Designing a minibinder against N-(5'-phosphoribosyl)anthranilate isomerase

A phenylalanine, the penultimate residue of the target chain, offers its ring at one side of a binding site on N-(5'-phosphoribosyl)anthranilate isomerase from Alphaproteobacteria. The site also takes in an isoleucine near the N-terminus, exposed backbone and several charged side chains. The starting binder has 63 residues and meets this surface with two helices.

Target sequence: MIPAVKICGISTFDSYQHCAEMGVDWIGFVFFPASPRHLSLPHARQLAEQADSQITARNRPRRVALCVDASDDELADIIDAAQPDMLQLHGSETADRVKAIKAKFSLPVMPVIKVASKDDIAQAAVFEDCADWILFDAAPHTAIDPHEPVLPGGMGKSFDWRYLAEAELKCPFMLAGGLSAENVARAISLTGAPCVDVSSGVEKNRGEKSKSAISAFVKAAKFG

Starting binder sequence: MLSRRERRRREARDRILRMAAAIPRVYEEAIKEDGYSPEEAEALLERMLERLRRALEAYERER

The two are predicted to dock like this:
């Protein structure tokens, strides 16, 4: 099976269009002000409208809105602006919160499990009856530099992928955390991930995508 | 409202279509941007076509 590819942290039409040309399946818009990848609501609206008018529906990557502990009002504003195809809940959202969001907004939902050890994989069980996808990301490191904030997504670190190789998950999952063109084929081989998600591993600077790195990542993941 | 199985099958179909649409661009980029020799570019194309063929076969088996 060929895995799907998600490129998170898209903030320009040029990079969105390049993802479409490379056959990327999902792109991520980030709604977290502390992130260098944060997208304002007016900008998200502009990008969504431009993509809908200039990229054919068949080729257009679906949009994921990445949110962190957002209120219903904040989610409503994000949904109106970005018109996403799925919500990624990258904070501390509970299974009950996932259920409430799905009931209110009628969108697919992907909670995030932050993995530091094998035991963290087991936490997926609380979401398997309500989530449409589960994203596994590397947990923040405990060694703290007070001048370097901990940000959702884009941690640039991996966890031991063998933890997922032994898991028997009831819903599809995305593998994230420290992926790059150099390691993604191995990550897919070890985990059987149906989707791989990358952000910093395809950037030339924090928050700035590299078209050549995106191309290399897609080649390694899909055609490797 | 689609079932999980129907949603997964539609997603698999769409993934195949996006992959097929991307092959010419990936091939051209290898030649023009990545410095592939003619032999390397043809090997890449053969790999991409084989991956597409296998994806189509898997999709047909899951009907």
């Amino acid at each position: 099976m060929i895995p799907a590819v998600k490129i998170c942290g898209i903030s320009t039409f040029d990079s969105y269009q390049h993802c479409a040309e490379m056959g990327v399946d999902w792109i991520g818009f980030v709604f977290f002000p502390a992130s260098p990848r944060h997208l304002s609501l007016p900008h998200a609206r502009q990008l969504a409208e431009q993509a809908d008018s200039q990229i054919t529906a068949r080729n257009r990557p679906r949009r994921v809105a990445l949110c962190v502990d957002a209120s219903d009002d904040e989610l409503a504003d994000i949904i109106d602006a970005a018109q996403p195809d799925m919500l990624q809940l990258h904070g501390s959202e509970t299974a009950d919160r996932v259920k409430a969001i799905k009931a209110k907004f009628s969108l697919p939902v992907m909670p995030v499990i932050k993995v530091a050890s094998k035991d963290d994989i087991a936490q997926a069980a609380v979401f398997e009856d309500c989530a449409d996808w589960i994203l596994f990301d590397a947990a923040p490191h405990t060694a703290i530099d007070p001048h370097e904030p901990v940000l959702p997504g884009g941690m640039g670190k991996s966890f031991d992928w063998r933890y997922l190789a032994e898991a028997e998950l009831k819903c599809p999952f995305m593998l994230a955390g420290g992926l790059s063109a150099e390691n993604v084929a191995r990550a897919i081989s070890l985990t059987g991930a149906p989707c791989v998600d990358v952000s910093s591993g395809v950037e030339k600077n924090r928050g700035e995508k590299s078209k050549s790195a995106i191309s290399a990542f897609v080649k390694a993941a899909k055609f490797g | 409202m689609l079932s999980r199985r129907e949603r997964r099958r539609r997603e698999a179909r769409d993934r195949i279509l996006r992959m097929a649409a991307a092959i010419p661009r990936v091939y051209e980029e290898a030649i023009k941007e990545d410095g592939y020799s003619p032999e390397e570019a043809e090997a890449l194309l053969e790999r991409m076509l084989e991956r597409l063929r296998r994806a189509l076969e898997a999709y047909e088996r899951e009907r």

Nothing here has been measured, and all structures and effects on binding are computed predictions. Each design is made from, and compared with, the best so far, called the working design. All substitutions are in the binder.

Design 1. What happens to predicted binding with R15H/R18V is that it falls sharply. On the first helix of the starting binder, R15 hydrogen-bonds to the backbone of target I2, and R18 forms a salt bridge with target D25. The shorter replacements probably cannot reproduce these interactions, but the variant has no reliable placement, and the two effects cannot be separated. Neither is kept.

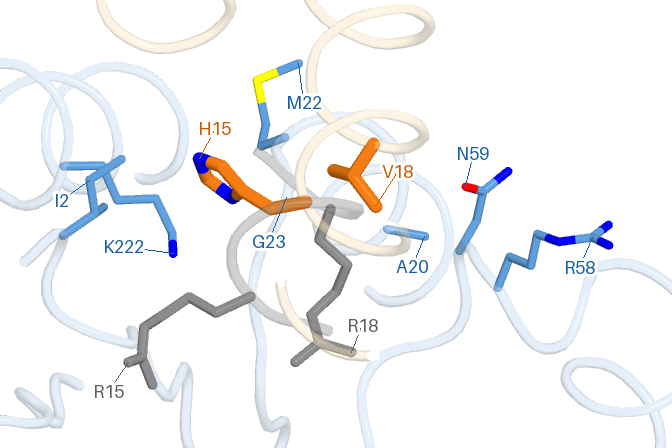
R15H/R18V with target residues including I2, M22 and G23, showing old side chains in gray, new ones in orange and target residues in blue. In every panel, a dashed line is a polar contact in that particular model; the text counts only contacts that most of the models share.

Design 2. The predicted effect of D34G is that binding gets much weaker. D34, in the loop between the binder's helices, pairs with target K219, and without it no convincing complex emerges. Glycine removes the charge and may also loosen the loop. The aspartate stays.

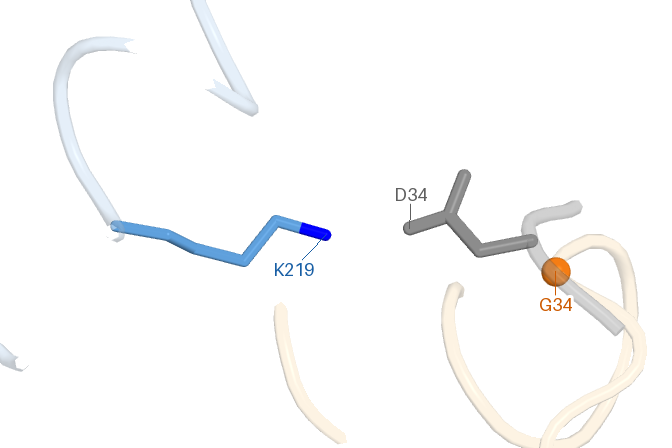
D34G overlaid on the earlier pose, with target K219.

Design 3. R25K seems, in the predictions, to leave affinity about intact. Lysine at this first-helix position preserves the salt bridge to target E21 but gives up arginine's packing against target E21 and M22, which suggests that this packing contributes little. With no clear gain, R25 remains.

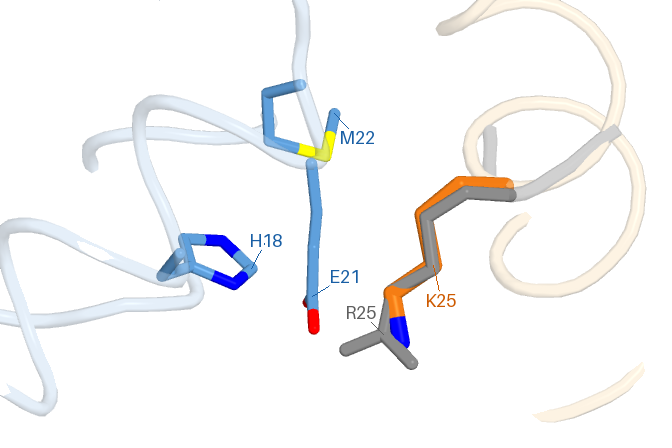
R25K with target H18, E21 and M22.

Design 4. Should R7A/M19Y be made, recognition of the target is expected to improve greatly. Both positions lie on the first helix. Alanine forfeits the salt bridge to target D132, while tyrosine keeps methionine's contacts with target I2 and F223 and also reaches target K222. A broad ring plausibly fills this largely nonpolar patch better, although this design does not isolate it. The pair enters the working design.

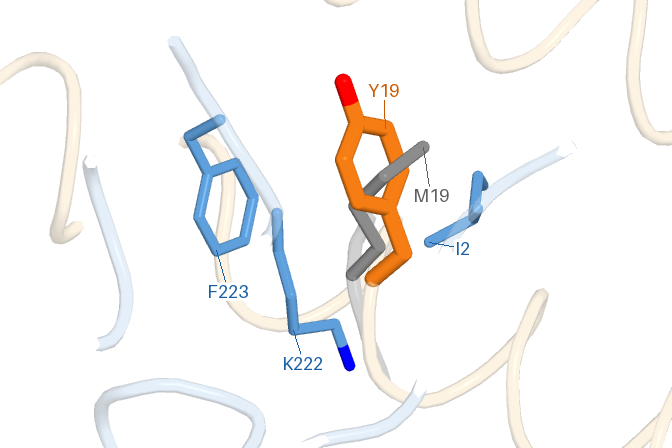
M19Y with target I2, K222 and F223.

Design 5. Owing to M48Q/A55D, the modelled complex strengthens. On the second helix, methionine and alanine merely rest against target F223 and I2, respectively. Glutamine and aspartate keep those contacts and add hydrogen bonds to the same residues' backbones, with D55 also touching target M1. Binder Y19 gains a hydrogen bond to the backbone of target K222. Polar groups appear to suit the target's exposed chain ends, and both substitutions are carried forward.

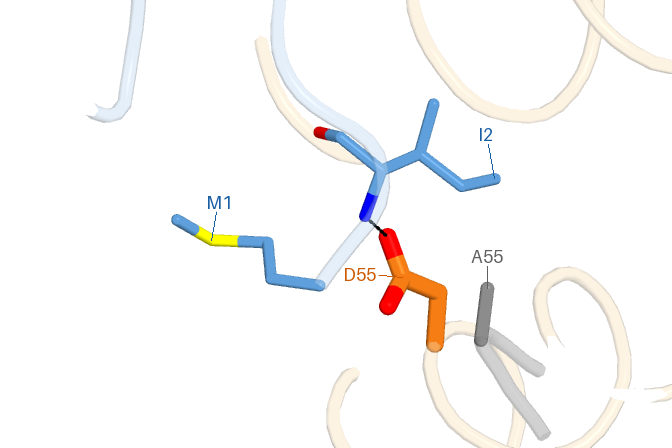
A55D with target M1 and I2.

Design 6. With M1V/R18Y, predicted binding drops steeply. In the working design, the binder's terminal M1 touches target S106, while R18 pairs with target D25 and hydrogen-bonds to the backbone of target R60. Tyrosine cannot supply that salt bridge, a plausible cause, though the variant's position is uncertain and valine may contribute. Both are dropped.

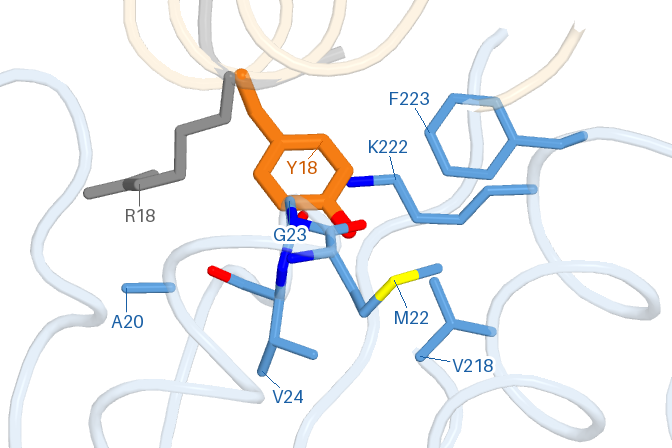
R18Y overlaid on the earlier pose, with target residues including M22, G23 and V24.

Design 7. The expected effect of E29K is much weaker binding. E29, on the first helix, forms a salt bridge with target K219, so lysine would probably turn attraction into repulsion. No dependable bound arrangement is found, and the glutamate is retained.

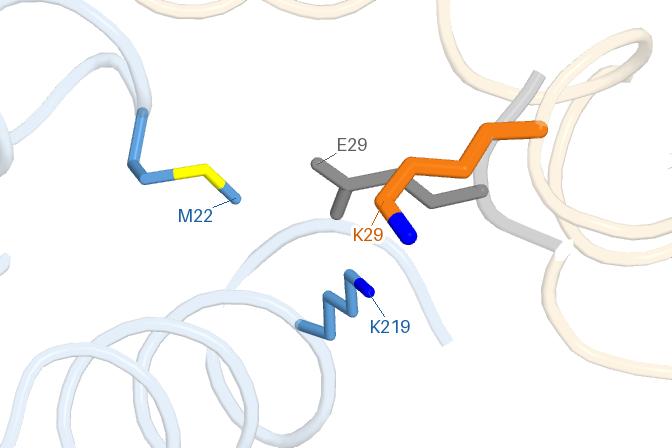
E29K overlaid on the earlier pose, with target M22 and K219.

Design 8. R15Y seems to diminish computed affinity severely. Arginine lies against target I2 and A4 while hydrogen-bonding to the backbone of the former. A rigid ring may be unable to do both, although the variant cannot be placed well enough to tell. R15 stays.

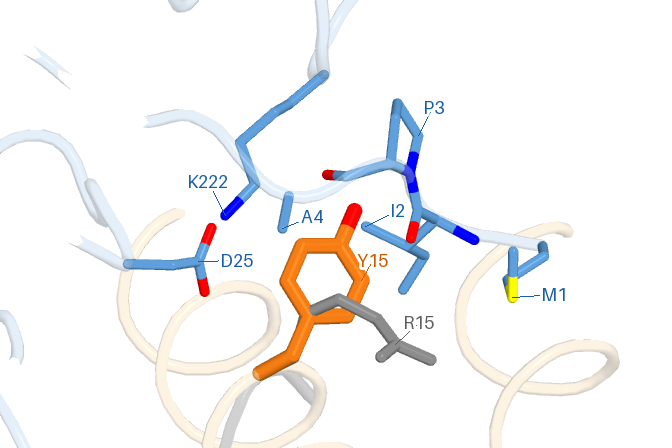
R15Y overlaid on the earlier pose, with target residues including I2, P3 and A4.

Design 9. Should A7R be made, recognition is predicted to improve. Alanine has no lasting contact, whereas the restored arginine lies against target P108 and recovers the salt bridge to target D132. A turn along the helix, binder E11 gains contacts with target W26 and W133. The reversal is adopted, and it suggests that the gain in design 4 comes from M19Y, in spite of R7A.

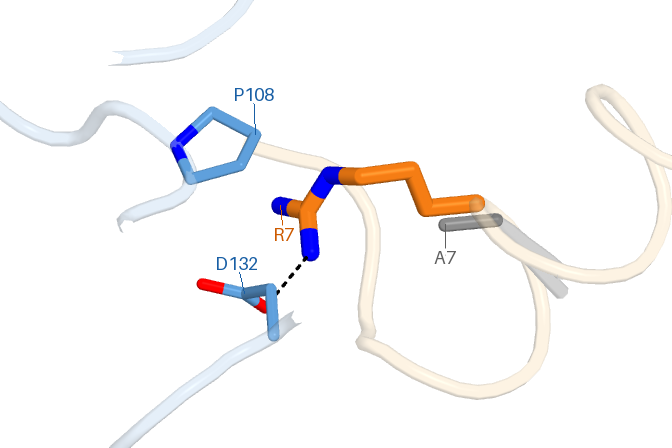
A7R with target P108 and D132.

Design 10. Owing to Q48R, the modelled complex weakens. Arginine, like glutamine, touches target F223 and hydrogen-bonds to its backbone, so the local contacts do not explain the decline. Shifts elsewhere may matter, such as binder R18 losing its packing against target D25. Q48 is kept.

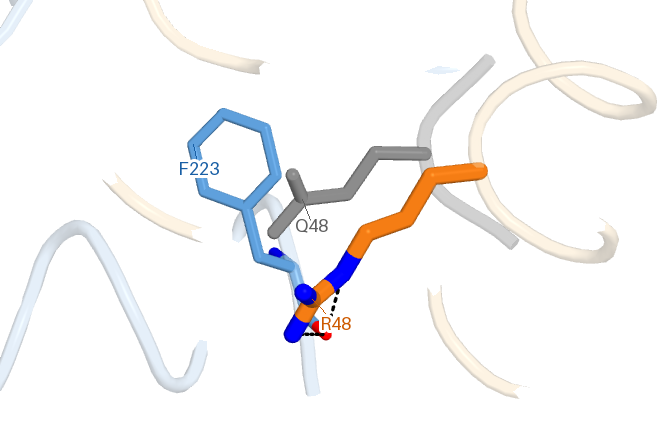
Q48R with target F223.

Design 11. What happens to predicted binding with L44F/D55E is that it stays about level. On the second helix, position 44 trades contact with target G224 for target F223, while glutamate reproduces aspartate's interactions with target M1 and I2. Binder Y19 loses its backbone hydrogen bond, perhaps offset by new packing elsewhere. The working design is unchanged.

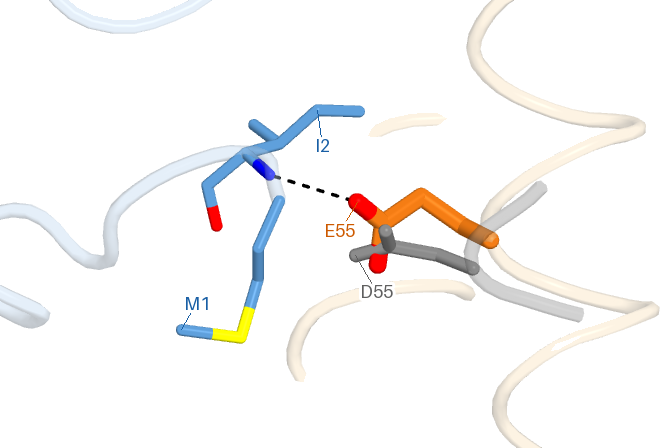
D55E with target M1 and I2.

Design 12. The computed effect of A22Y/R51F is that binding gets far weaker. The binder's small A22 sits against target M22 and F223, where tyrosine may not fit. On the second helix, R51 hydrogen-bonds to the backbone of target K222, which a phenyl ring cannot do. Either change could be responsible, no trustworthy complex results, and neither is kept.

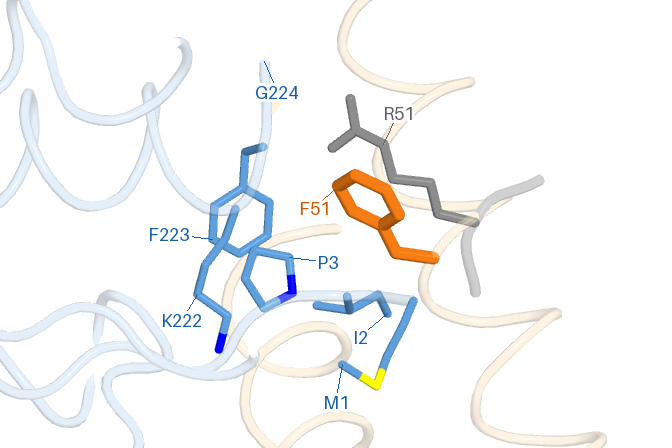
R51F overlaid on the earlier pose, with target residues including I2, K222 and F223.

Design 13. R15L/I23M seems to cut predicted affinity drastically, leaving the binder's position unresolved. Leucine has no polar group to replace arginine's hydrogen bond to target I2, while binder I23, further along the first helix, only grazes target F223. Design 8 makes the loss of R15 the likelier cause. The pair is set aside.

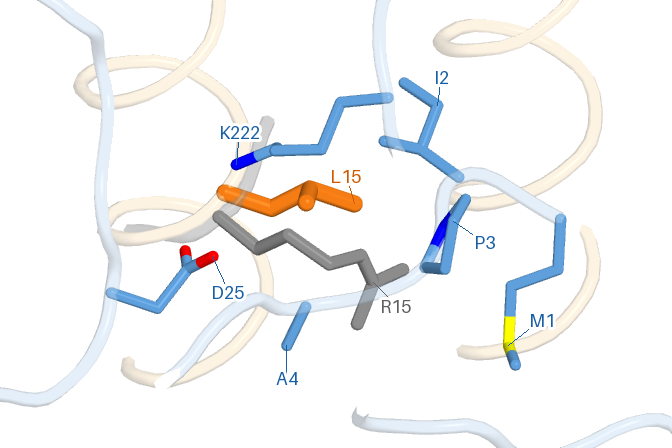
R15L overlaid on the earlier pose, with target residues including I2, A4 and D25.

Design 14. Should R18Y/Y19F be made, recognition is expected to deteriorate greatly. The pair removes both the charge facing target D25 and the hydroxyl available to the backbone of target K222, and no credible binding mode remains. Every replacement of R18 so far accompanies a large loss, though always alongside another substitution. R18 and Y19 stay.

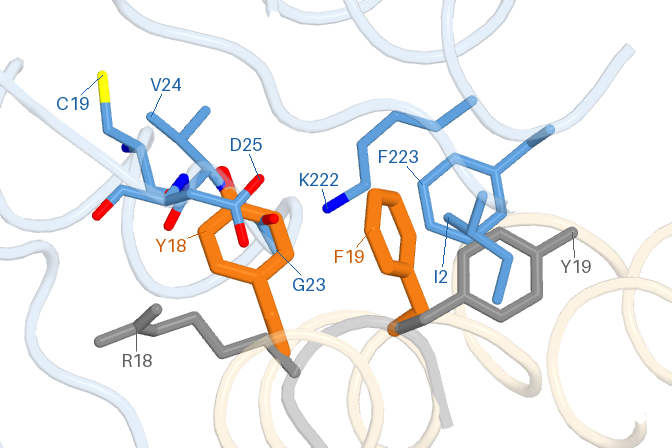
R18Y/Y19F overlaid on the earlier pose, with target residues including D25, K222 and F223.

Design 15. Owing to E11Y/E29N, the modelled complex weakens markedly and has no well-defined geometry. Binder E11 rests on target W26 and hydrogen-bonds to target W133, a setting that tyrosine may crowd. Asparagine cannot keep the salt bridge to target K219, echoing design 7, although the blame cannot be divided. Both glutamates remain.

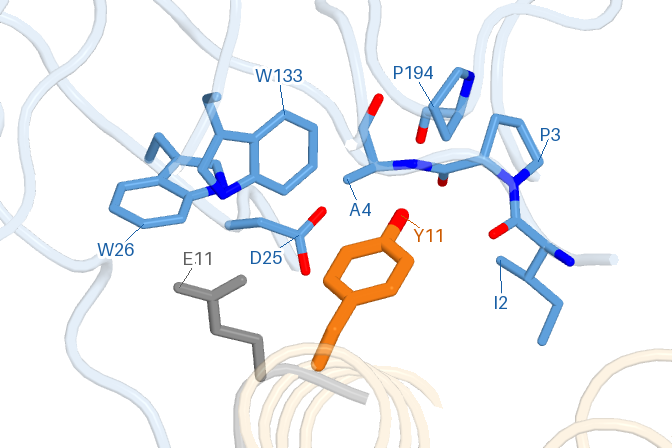
E11Y overlaid on the earlier pose, with target residues including W26 and W133.

Design 16. With R4H/L52F, predicted binding goes down sharply. R4, early in the first helix, hydrogen-bonds to the backbones of target E128 and A131, which histidine may be too short to reach. On the second helix, L52 only brushes target I2, but a larger ring could disturb nearby packing. The complex is too uncertain to distinguish these explanations, and the pair is rejected.

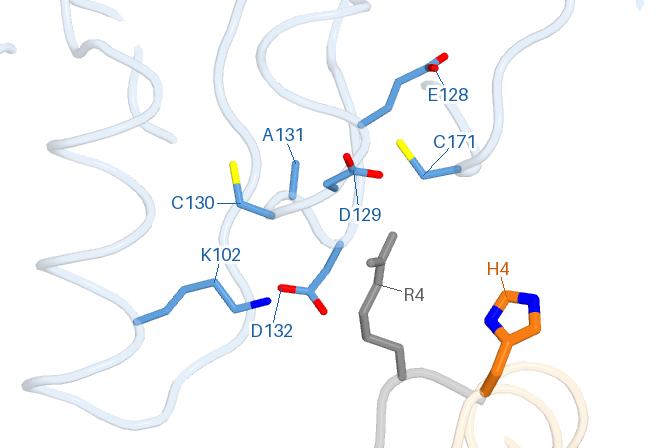
R4H overlaid on the earlier pose, with target residues including K102, E128 and A131.

Design 17. I23V/Q48P seems to diminish computed affinity. Valine, like isoleucine, scarcely meets target F223. Proline still touches that residue but loses glutamine's hydrogen bond and may distort the second helix, while binder R25 loses its salt bridge to target E21. The hydrogen bond alone cannot explain a preference for glutamine, since Q48R retains it and also fares worse. Neither substitution is adopted.

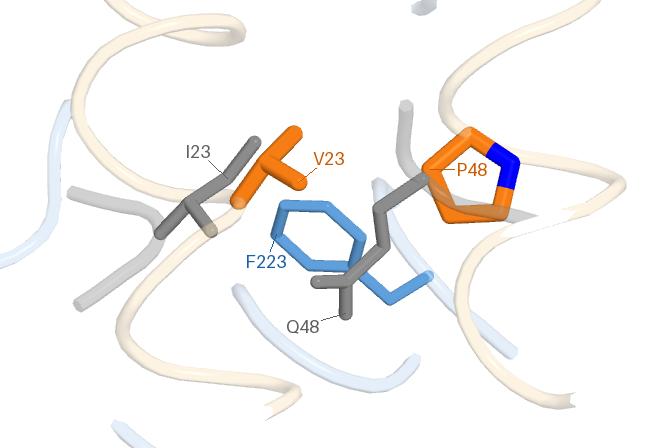
I23V/Q48P with target F223.

The best design overall is design 9, which differs from the start by M19Y/M48Q/A55D and is predicted to bind far better.

Final binder sequence: MLSRRERRRREARDRILRYAAAIPRVYEEAIKEDGYSPEEAEALLERQLERLRRDLEAYERER

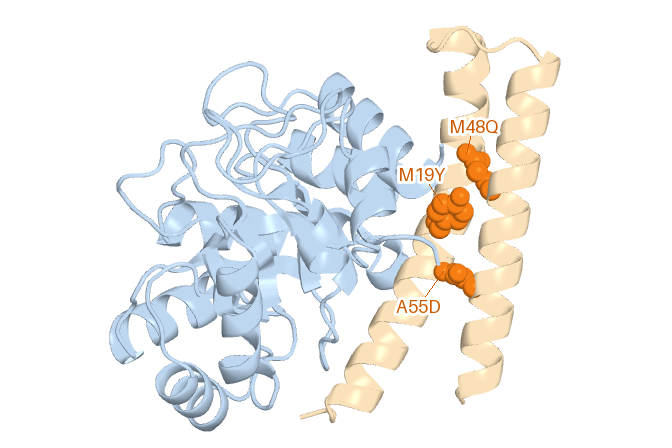
The final complex, with the target in pale blue, the binder in pale orange and the side chains of M19Y/M48Q/A55D as orange spheres.

The predictions favor a binder that covers target I2 and F223 while hydrogen-bonding to the backbone around them. Tyrosine suits binder position 19, and glutamine at 48 helps together with aspartate at 55, where glutamate also appears tolerated. Around this center they favor complementary charges: arginine at 7 for target D132, arginine or lysine at 25 for target E21, and acidic residues at 29 and 34 for target K219. Arginine is also preferred at 15, against the target's N-terminal backbone. The case for keeping binder R4, E11, R18, R51 and a small residue at 22 is less certain, because it rests on paired substitutions. By these predictions, the changes to avoid are removing or reversing the paired charges, putting rings in place of arginines that reach the target's backbone, and placing arginine or, probably, proline at 48.